# Reading an antibody interface on a DUF1840 domain-containing protein

The target is a DUF1840 domain-containing protein from Paraferrimonas, possibly one domain of a longer chain. The binder is an antibody Fv with a heavy chain (HC) and a light chain (LC).

Target sequence: MITFSSKYHADIMMFDEVGRQLLKMANLSATVPGALKPEQVLQAKQALTDGLAHLNEELDGSDEQPSIGLSTRALPLLQLMDSALANDEYVMWK

Starting antibody: VH: EVQLVESGGGLIQPGGSLRLSCAASGLTISSSLMHWVRQAPGKGLEWVSVLAVDGNTGYADSVKGRFTISRNNSKNTLYLQMNSLRAEDTAIYYCARSISFSLSSWGQGTLVTVSS VL: DIQMTQSPSSVSASVGDRVTITCRASQGIDDDLAWYQQKPGKAPQLLIYAADDLGSGVPPRFSGSGSGTDFTLTITSLQPEDFASYYCQQYDDPIGPTFGGGTKVEIK

The predicted pose of the binder on its target:
């Protein structure tokens, strides 16, 4: 299990493989434990958003989507990143 | 339209230093997983270095301690500082950007020749 | 580092031939493998990502297969523009993505 945390948001837990995939999608080193400094959070969120958008484009028109939804599983992490941006806080994971 | 343009290559003696630059347009380097890849004349591709959004880096064993990858976010430019150059560092150096972890955008390369 | 062993190092083939190139990883990399094509004097171009997904604009005569440690690139009907060098790359380690040694496909 990988746990994402930020000071003003509830912790988010994921299976290791899902959490690692999201860290890689955000263009991060995917080392566990790890952190984003407040000034890095926007760039990581942008990367994650862009990566998810490209994934959806590549799957568009396919009958065999595994569809469960790395995009859907990413929503709690994106919300935690939004909290971190609003409060100028770290995002951490372990 | 994504463009990556490398510069800073040239002829240098062994033991010398060079800094390569990669200017980007149509993508944002600070939110990208950025790489340097080299190719010696007549040889295959060799991964050299990577810089991730969280600031973590990776280096091939052949360049560790001699090369440093960095970026300037305000200039949207990636750098490779190459010190203690050796003849085996002679190569075309490409910068590249990953989308979904594959290297989908490549520059045209800049040649570094290390020779007495 | 994850070592990528690619074979053959070269192949001589005719237009219309089926060409198969293999790549073996020194440890499991799931499906985190890409294939690149490089024509002389040009930068490489992405062909295949995620072991079997075609890159944008890549003709359907190219296909990839495999997972774990053993991967294959297949060209089902070689065309004149396919004479090039081909490289696999693992990206299972985002800060240590390594290439195979390459395969040169030459006209017979």
């Amino acid at each position: 299990m990988i746990t994402f945390s930020s000071k003003y948001h509830a912790d988010i837990m994921m299976f290791d493989e899902v959490g690692r995939q999201l860290l890689k999608m955000a263009n991060l080193s995917a080392t566990v434990p790890g952190a984003l400094k407040p000034e890095q959070v926007l760039q990581a969120k942008q990367a994650l958003t862009d990566g998810l958008a490209h994934l959806n484009e590549e799957l568009d028109g396919s009958d065999e989507q595994p569809s469960i939804g790395l995009s859907t599983r990413a929503l709690p992490l994106l919300q935690l990143m939004d909290s971190a941006l609003a409060n100028d806080e770290y995002v951490m994971w372990k | 339209e994504v463009q990556l343009v490398e510069s800073g290559g040239g002829l240098i003696q062994p033991g010398g230093s060079l800094r390569l630059s990669c200017a980007a347009s149509g993508l944002t380097i600070s939110s990208s997983l950025m790489h340097w890849v080299r190719q010696a004349p007549g040889k295959g591709l060799e991964w050299v270095s990577v810089l991730a959004v969280d600031g973590n880096t990776g280096y091939a064993d052949s360049v560790k301690g001699r090369f440093t990858i960095s970026r300037n976010n305000s200039k949207n430019t990636l750098y490779l500082q190459m010190n203690s150059l050796r003849a085996e560092d002679t190569a075309i150096y490409y910068c590249a950007r990953s989308i979904s972890f594959s290297l989908s955008s490549w520059g045209q390369g800049t040649l570094v020749t290390v020779s007495s | 580092d994850i070592q990528m062993t690619q074979s053959p190092s070269s192949v001589s083939a005719s237009v219309g031939d089926r060409v198969t190139i293999t790549c073996r990883a020194s440890q499991g990399i799931d499906d985190d493998l890409a294939w690149y094509q490089q024509k002389p004097g040009k930068a490489p171009q992405l062909l295949i990502y995620a072991a079997d997904d075609l890159g944008s604009g890549v003709p359907p005569r190219f296909s990839g297969s495999g997972s774990g440690t053993d991967f294959t690139l297949t060209i089902t009907s070689l065309q004149p523009e396919d004479f090039a060098s081909y490289y696999c790359q693992q990206y299972d380690d985002p800060i240590g993505p390594t290439f195979g040694g390459g395969t040169k496909v030459e006209i017979k």

Nothing here was measured at the bench: the structures and the binding outcomes are all computed predictions. Residues are numbered sequentially along each chain shown, so antibody numbers may differ from standard schemes.

## The site and the starting contacts

The antibody sits over a mostly helical surface. One target helix offers R20, K24 and M25, and runs into a loop, N27 to T31. A second helix contributes Q40, Q43, A44 and G51, and a third brings H54, L55 and E58. The surface is mixed: positive charge at R20 and K24, polar groups at N27, S29 and the glutamines, and greasy patches at L28 and L55.

In the starting design, the first two HC loops cover the N27–S29 loop and the glutamine helix. HC V53 shares a backbone-to-backbone hydrogen bond with target N27 and packs against N27, L28, Q43 and A44. HC N56 hydrogen-bonds to S29. The third HC loop reaches M25 and H54, while LC D32 and LC D92 form salt bridges with K24 and R20.

## The heavy chain over the N27–S29 loop

The first variant is HC D54N/HC F101D/LC Y49Q. HC D54 packs on target L28, its side chain hydrogen-bonds to S29 (side chain and backbone), and its own backbone bonds to Q40. HC F101 packs on M25, and LC Y49 packs on and hydrogen-bonds to E58. Seemingly, the variant's predicted affinity for the target is far lower than that of the starting design, which remains the working design. The model gives no trustworthy pose, so new contacts can't be read. Placing a charge where an aromatic ring met M25 may contribute, but the three replacements can't be separated.

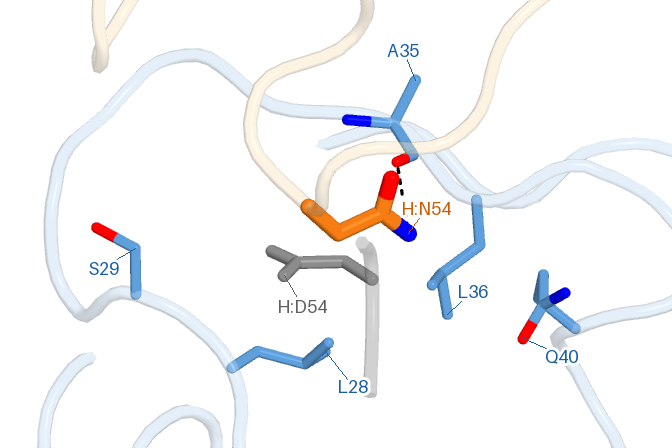
HC D54N, with the old side chain in gray, the new one in orange, and target residues L28, S29, A35, L36 and Q40 in blue. In every panel, a dashed line is a polar contact in that particular model; the description keeps to bonds found in a majority of the models.

Next comes HC S31Y. HC S31 bonds through its backbone to target N27 and packs on Q43. Consider this replacement, which is predicted to worsen binding relative to the working design, though not drastically; the design stays unchanged. Y31 keeps both contacts and adds packing on Q46 and A47. More contact does not bring better predicted binding here, and the contacts don't say why.

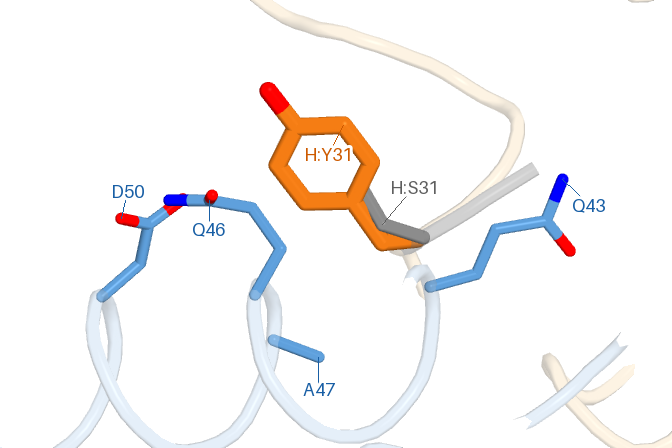
HC S31Y beside target residues Q43, Q46, A47 and D50.

The third variant, HC S31N/HC A52N/HC F101L, touches the same serine, the small HC A52 that packs on target L28, and the phenylalanine that packs on M25. In this variant, predicted recognition of the target is far poorer than in the working design, which is kept. The pose is again unreliable. One plausible factor is that asparagine at 52 sets a larger, polar group against greasy L28, but the effect can't be assigned to any one of the three.

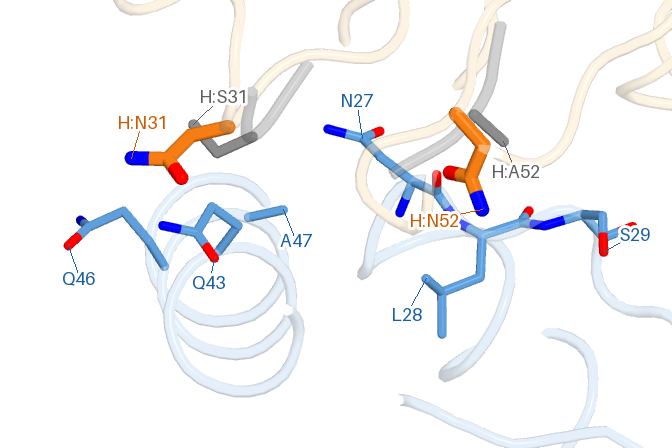
HC S31N/HC A52N, laid onto the earlier design's pose, with target residues N27, L28, S29, Q43, Q46 and A47.

HC S31D/HC A52N/LC D32Y changes the serine and alanine again, along with LC D32, whose side chain forms a salt bridge with target K24. If these replacements are made, the antibody is predicted to bind the target much worse than the working design, so they are not carried forward. No dependable pose emerges. Tyrosine at LC 32 cannot supply the negative charge that pairs with K24, which may be part of the cost; the other two changes may matter as much.

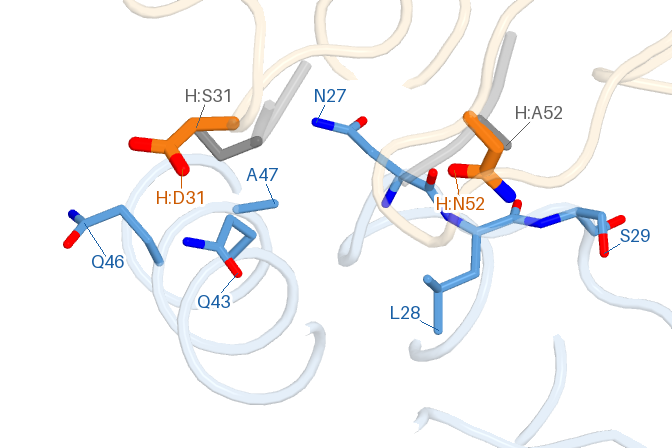
HC S31D/HC A52N, laid onto the earlier design's pose, with target residues N27, L28, S29, Q43, Q46 and A47.

The next variant is HC S31P/HC D54T/HC G55Y. Besides the two residues already met, it alters HC G55, which only brushes target Q40. Seemingly, the variant's affinity is far lower than the working design's, by prediction, and the working design stands. The new contacts can't be resolved. Proline has no backbone N–H to offer and threonine has no charge, so contacts at N27 and S29 could both suffer, though the variant cannot show which replacement does the harm.

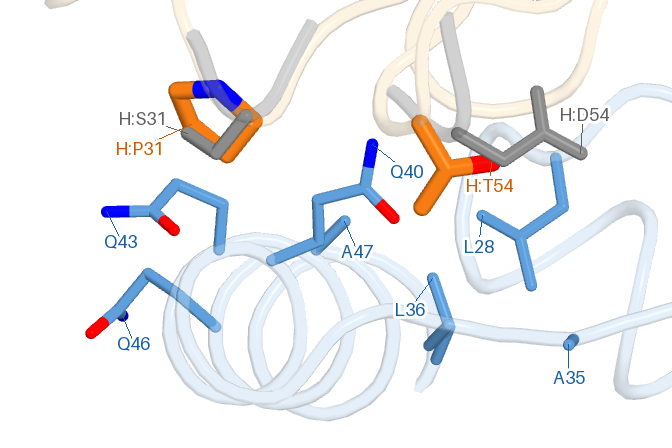
HC S31P/HC D54T, laid onto the earlier design's pose, with target residues L28, A35, L36, Q40, Q43, Q46 and A47.

HC A52I stands alone, exchanging the small alanine against target L28 for a larger, still greasy side chain. Consider this replacement, which is predicted to worsen binding greatly compared with the working design; alanine stays. The model finds no pose worth trusting. Since isoleucine suits L28 in polarity, its bulk is the likelier problem.

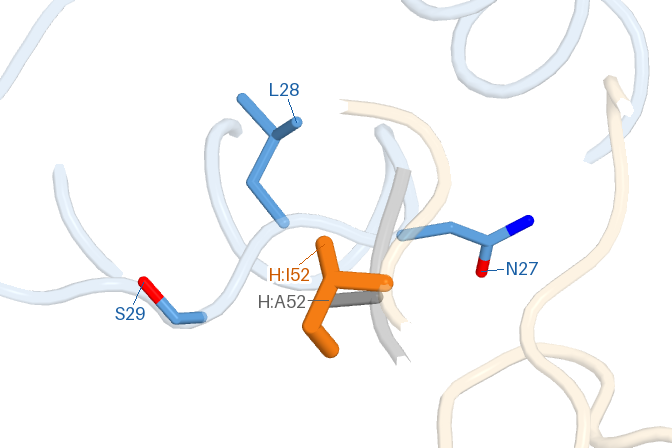
HC A52I, laid onto the earlier design's pose, with target residues N27, L28 and S29.

HC S31T returns to the serine that bonds through its backbone to target N27 and packs on Q43. Threonine keeps the hydroxyl and adds one methyl group. In this variant, predicted recognition of the target is poorer than in the working design, which carries on unchanged. T31 holds the old contacts and also packs on Q46. As with tyrosine, the contacts look no weaker, so they leave the result unexplained.

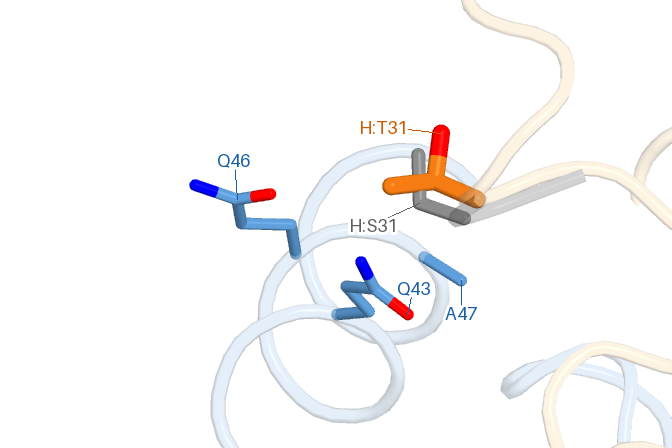
HC S31T beside target residues Q43, Q46 and A47.

HC G55D gives a side chain to the glycine that only brushes target Q40. If this replacement is made, the antibody is predicted to bind the target better than the working design, and D55 is carried forward. The aspartate now hydrogen-bonds to Q40. A polar partner for a polar glutamine is the likely gain, and because this is a single replacement, the predicted improvement belongs to it.

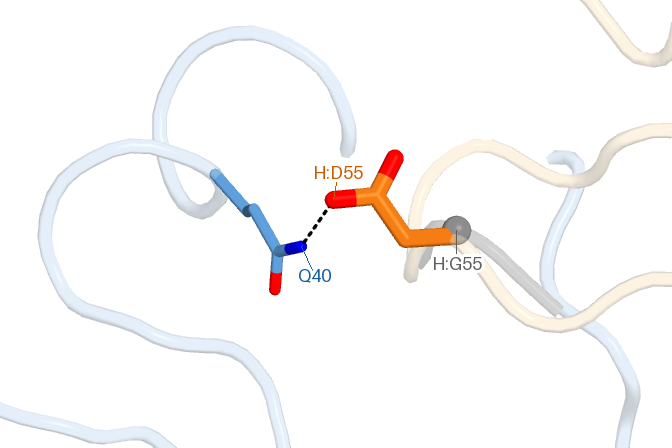
HC G55D beside target residue Q40.

With D55 in place, the next variant is HC S31D/HC A52S/LC P94G. HC S31 and HC A52 have their familiar contacts with N27, Q43 and L28, while LC P94 packs on target K24, S29 and A30. Seemingly, this variant's affinity is far lower than the working design's, as modelled, and none of the three is kept. Its pose is not reliable. Glycine has no side chain with which to replace proline's packing, a possible contributor among three.

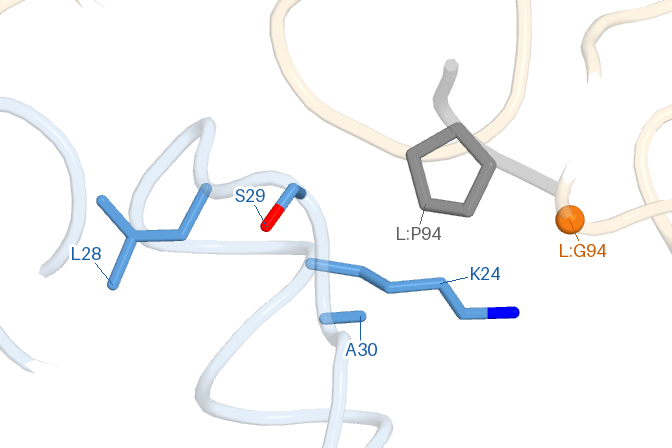
LC P94G, laid onto the earlier design's pose, with target residues K24, L28, S29 and A30.

## The light chain, from R20 to L55

HC S30V/LC D53W/LC D92Y spans both chains. HC S30 barely meets target Q43, LC D53 has no steady contact, and LC D92 holds R20 by a salt bridge and a backbone hydrogen bond. Consider this trio, which is predicted to improve binding over the working design; all three replacements are carried forward. V30 packs on Q43, W53 packs on L59, and Y92 keeps the backbone bond to R20 while losing the salt bridge. Elsewhere, HC S100 gains packing on H54 and hydrogen bonds to H54 and the backbone of G51, while LC Y49 loses its bond to E58. Added nonpolar surface may outweigh the lost charge pair, but the credit is shared.

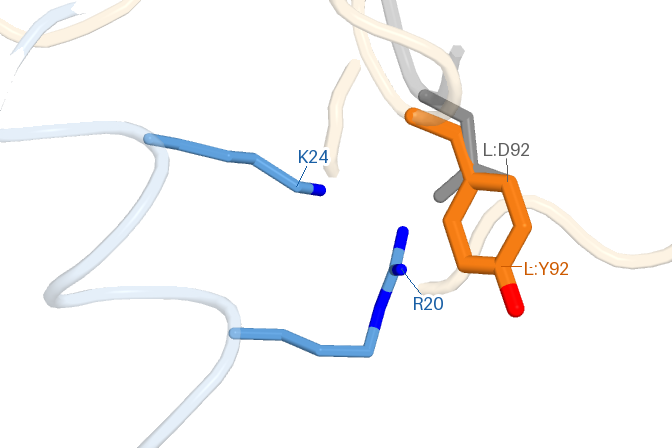
LC D92Y beside target residues R20 and K24.

The next variant is HC S32Y/LC W53E/LC I95F. HC S32 lightly touches target N27, LC W53 packs on L59, and LC I95 packs on S29. In this variant, predicted recognition of the target is far poorer than in the working design, which keeps its tryptophan, serine and isoleucine. The pose can't be trusted. Glutamate is a poor substitute for tryptophan against a leucine, which may explain some of the drop, though not provably.

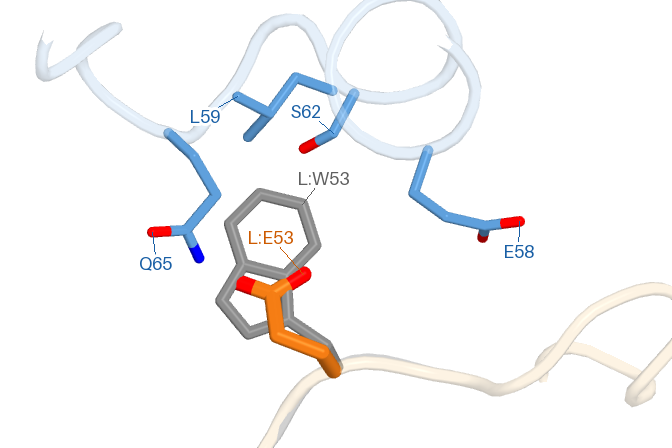
LC W53E, laid onto the earlier design's pose, with target residues E58, L59, S62 and Q65.

LC Y92I tests the recently introduced tyrosine by itself; its backbone bonds to target R20. If this replacement is made, the antibody is predicted to bind the target much worse than the working design, so Y92 stays. I92 loses the bond to R20 and only grazes K24. HC S100 also loses its bond to H54, and LC P94 its packing on S29 and A30. Isoleucine is greasy but not aromatic or polar, and it seems unable to support the same loop arrangement.

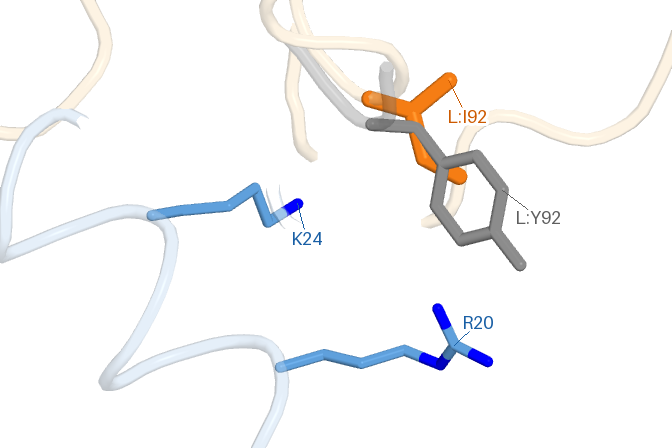
LC Y92I beside target residues R20 and K24.

LC Y49R changes a framework tyrosine that packs on target E58. Seemingly, the variant's affinity is higher than the working design's, by prediction, and R49 is carried forward. R49 packs on L55, and both LC W53 and HC S100 now pack there too, although HC S100 gives up packing on H54. The gain probably reflects this fuller cover of L55. Arginine's positive charge may also suit the neighborhood of E58, but no salt bridge appears.

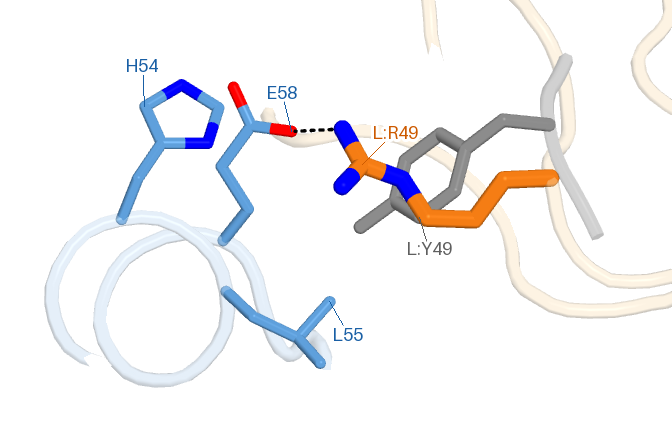
LC Y49R beside target residues H54, L55 and E58.

## The third heavy loop, between M25 and H54

HC S100D alters a serine that packs on target M25 and L55 and hydrogen-bonds to H54 and to the backbone of G51 and L55. Consider this replacement, which is predicted to worsen binding greatly relative to the working design; serine remains. D100 merely skims its former partners. On the light chain, D32 loses a bond to Q21, R49 its packing on L55, and S56 its packing on E58. A larger, charged side chain probably does not fit where a small hydroxyl did.

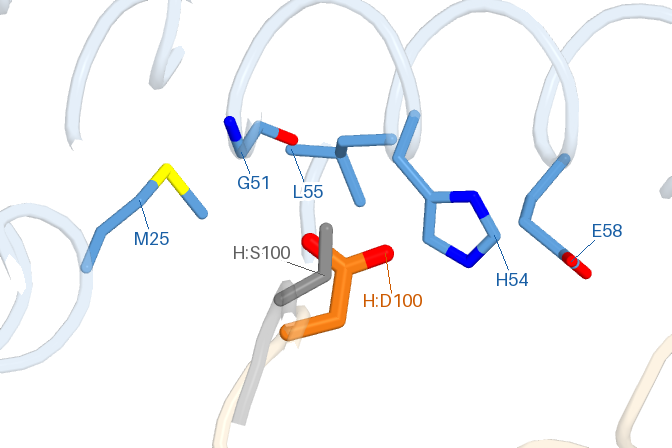
HC S100D beside target residues M25, G51, H54, L55 and E58.

The variant HC S31N/HC F101G/LC Y92D involves three known contacts: HC S31 with target N27 and Q43, HC F101 packed on K24 and M25, and the backbone of LC Y92 bonded to R20 and K24. In this variant, predicted recognition of the target is far poorer than in the working design, which is unchanged. N31 keeps its contacts and adds packing and a hydrogen bond to Q46; D92 keeps its backbone bonds and gains a salt bridge with K24. G101, however, has no steady contact, and HC S100 loses M25, G51 and H54. Losing the aromatic ring is a likely cause, though not an isolated one.

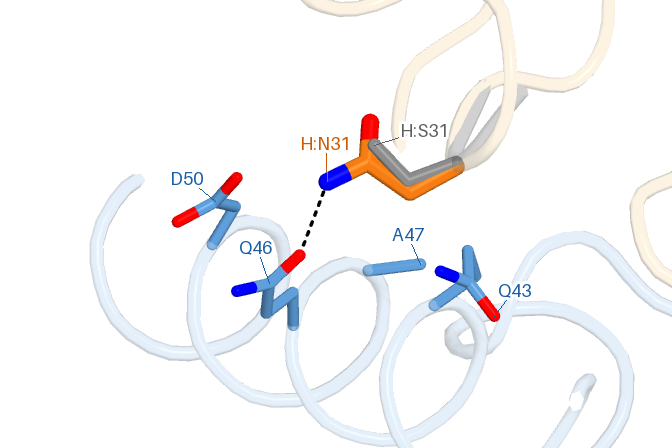
HC S31N beside target residues Q43, Q46, A47 and D50.

## The design that stands at the end

The overall best design is the working design after LC Y49R. It differs from the start by HC S30V/HC G55D/LC Y49R/LC D53W/LC D92Y, and is predicted to bind far better than the starting antibody.

Final antibody: VH: EVQLVESGGGLIQPGGSLRLSCAASGLTIVSSLMHWVRQAPGKGLEWVSVLAVDDNTGYADSVKGRFTISRNNSKNTLYLQMNSLRAEDTAIYYCARSISFSLSSWGQGTLVTVSS VL: DIQMTQSPSSVSASVGDRVTITCRASQGIDDDLAWYQQKPGKAPQLLIRAADWLGSGVPPRFSGSGSGTDFTLTITSLQPEDFASYYCQQYYDPIGPTFGGGTKVEIK

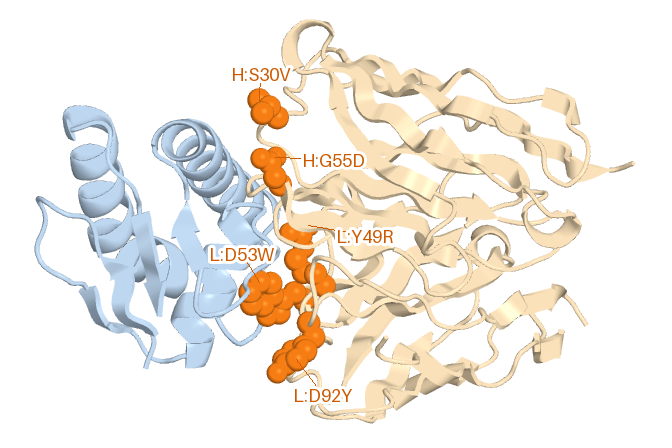
The whole final complex, target in pale blue and binder in pale orange, with side chains that differ from the start as orange spheres.

## What this target wants from a binder

The predictions favor a heavy chain that fits closely over N27, L28 and S29. HC 52 should stay small and nonpolar: isoleucine alone is costly, and asparagine and serine appear only in failing combinations. HC 31 favors serine, since even larger side chains that keep its contacts fare worse. HC D54 is best left alone, though its replacements were never tested singly. At HC 55, aspartate is favored for reaching Q40.

In the third heavy loop, the predictions favor a small hydroxyl at HC 100 and advise against aspartate there. They also favor an aromatic ring at HC 101 over M25, with the caution that every replacement tried there came with others.

On the light chain, arginine at 49 is favored beside L55, and tyrosine at 92 clearly over isoleucine. Tryptophan at 53 offers greasy cover for L55 and P66, but its own share of the gain is unknown. Keeping LC D32 near K24 is sensible, if unproven in isolation. The broad lesson is to match polar with polar and greasy with greasy, to avoid bulk where the fit is close, and not to assume that more contacts mean better predicted binding.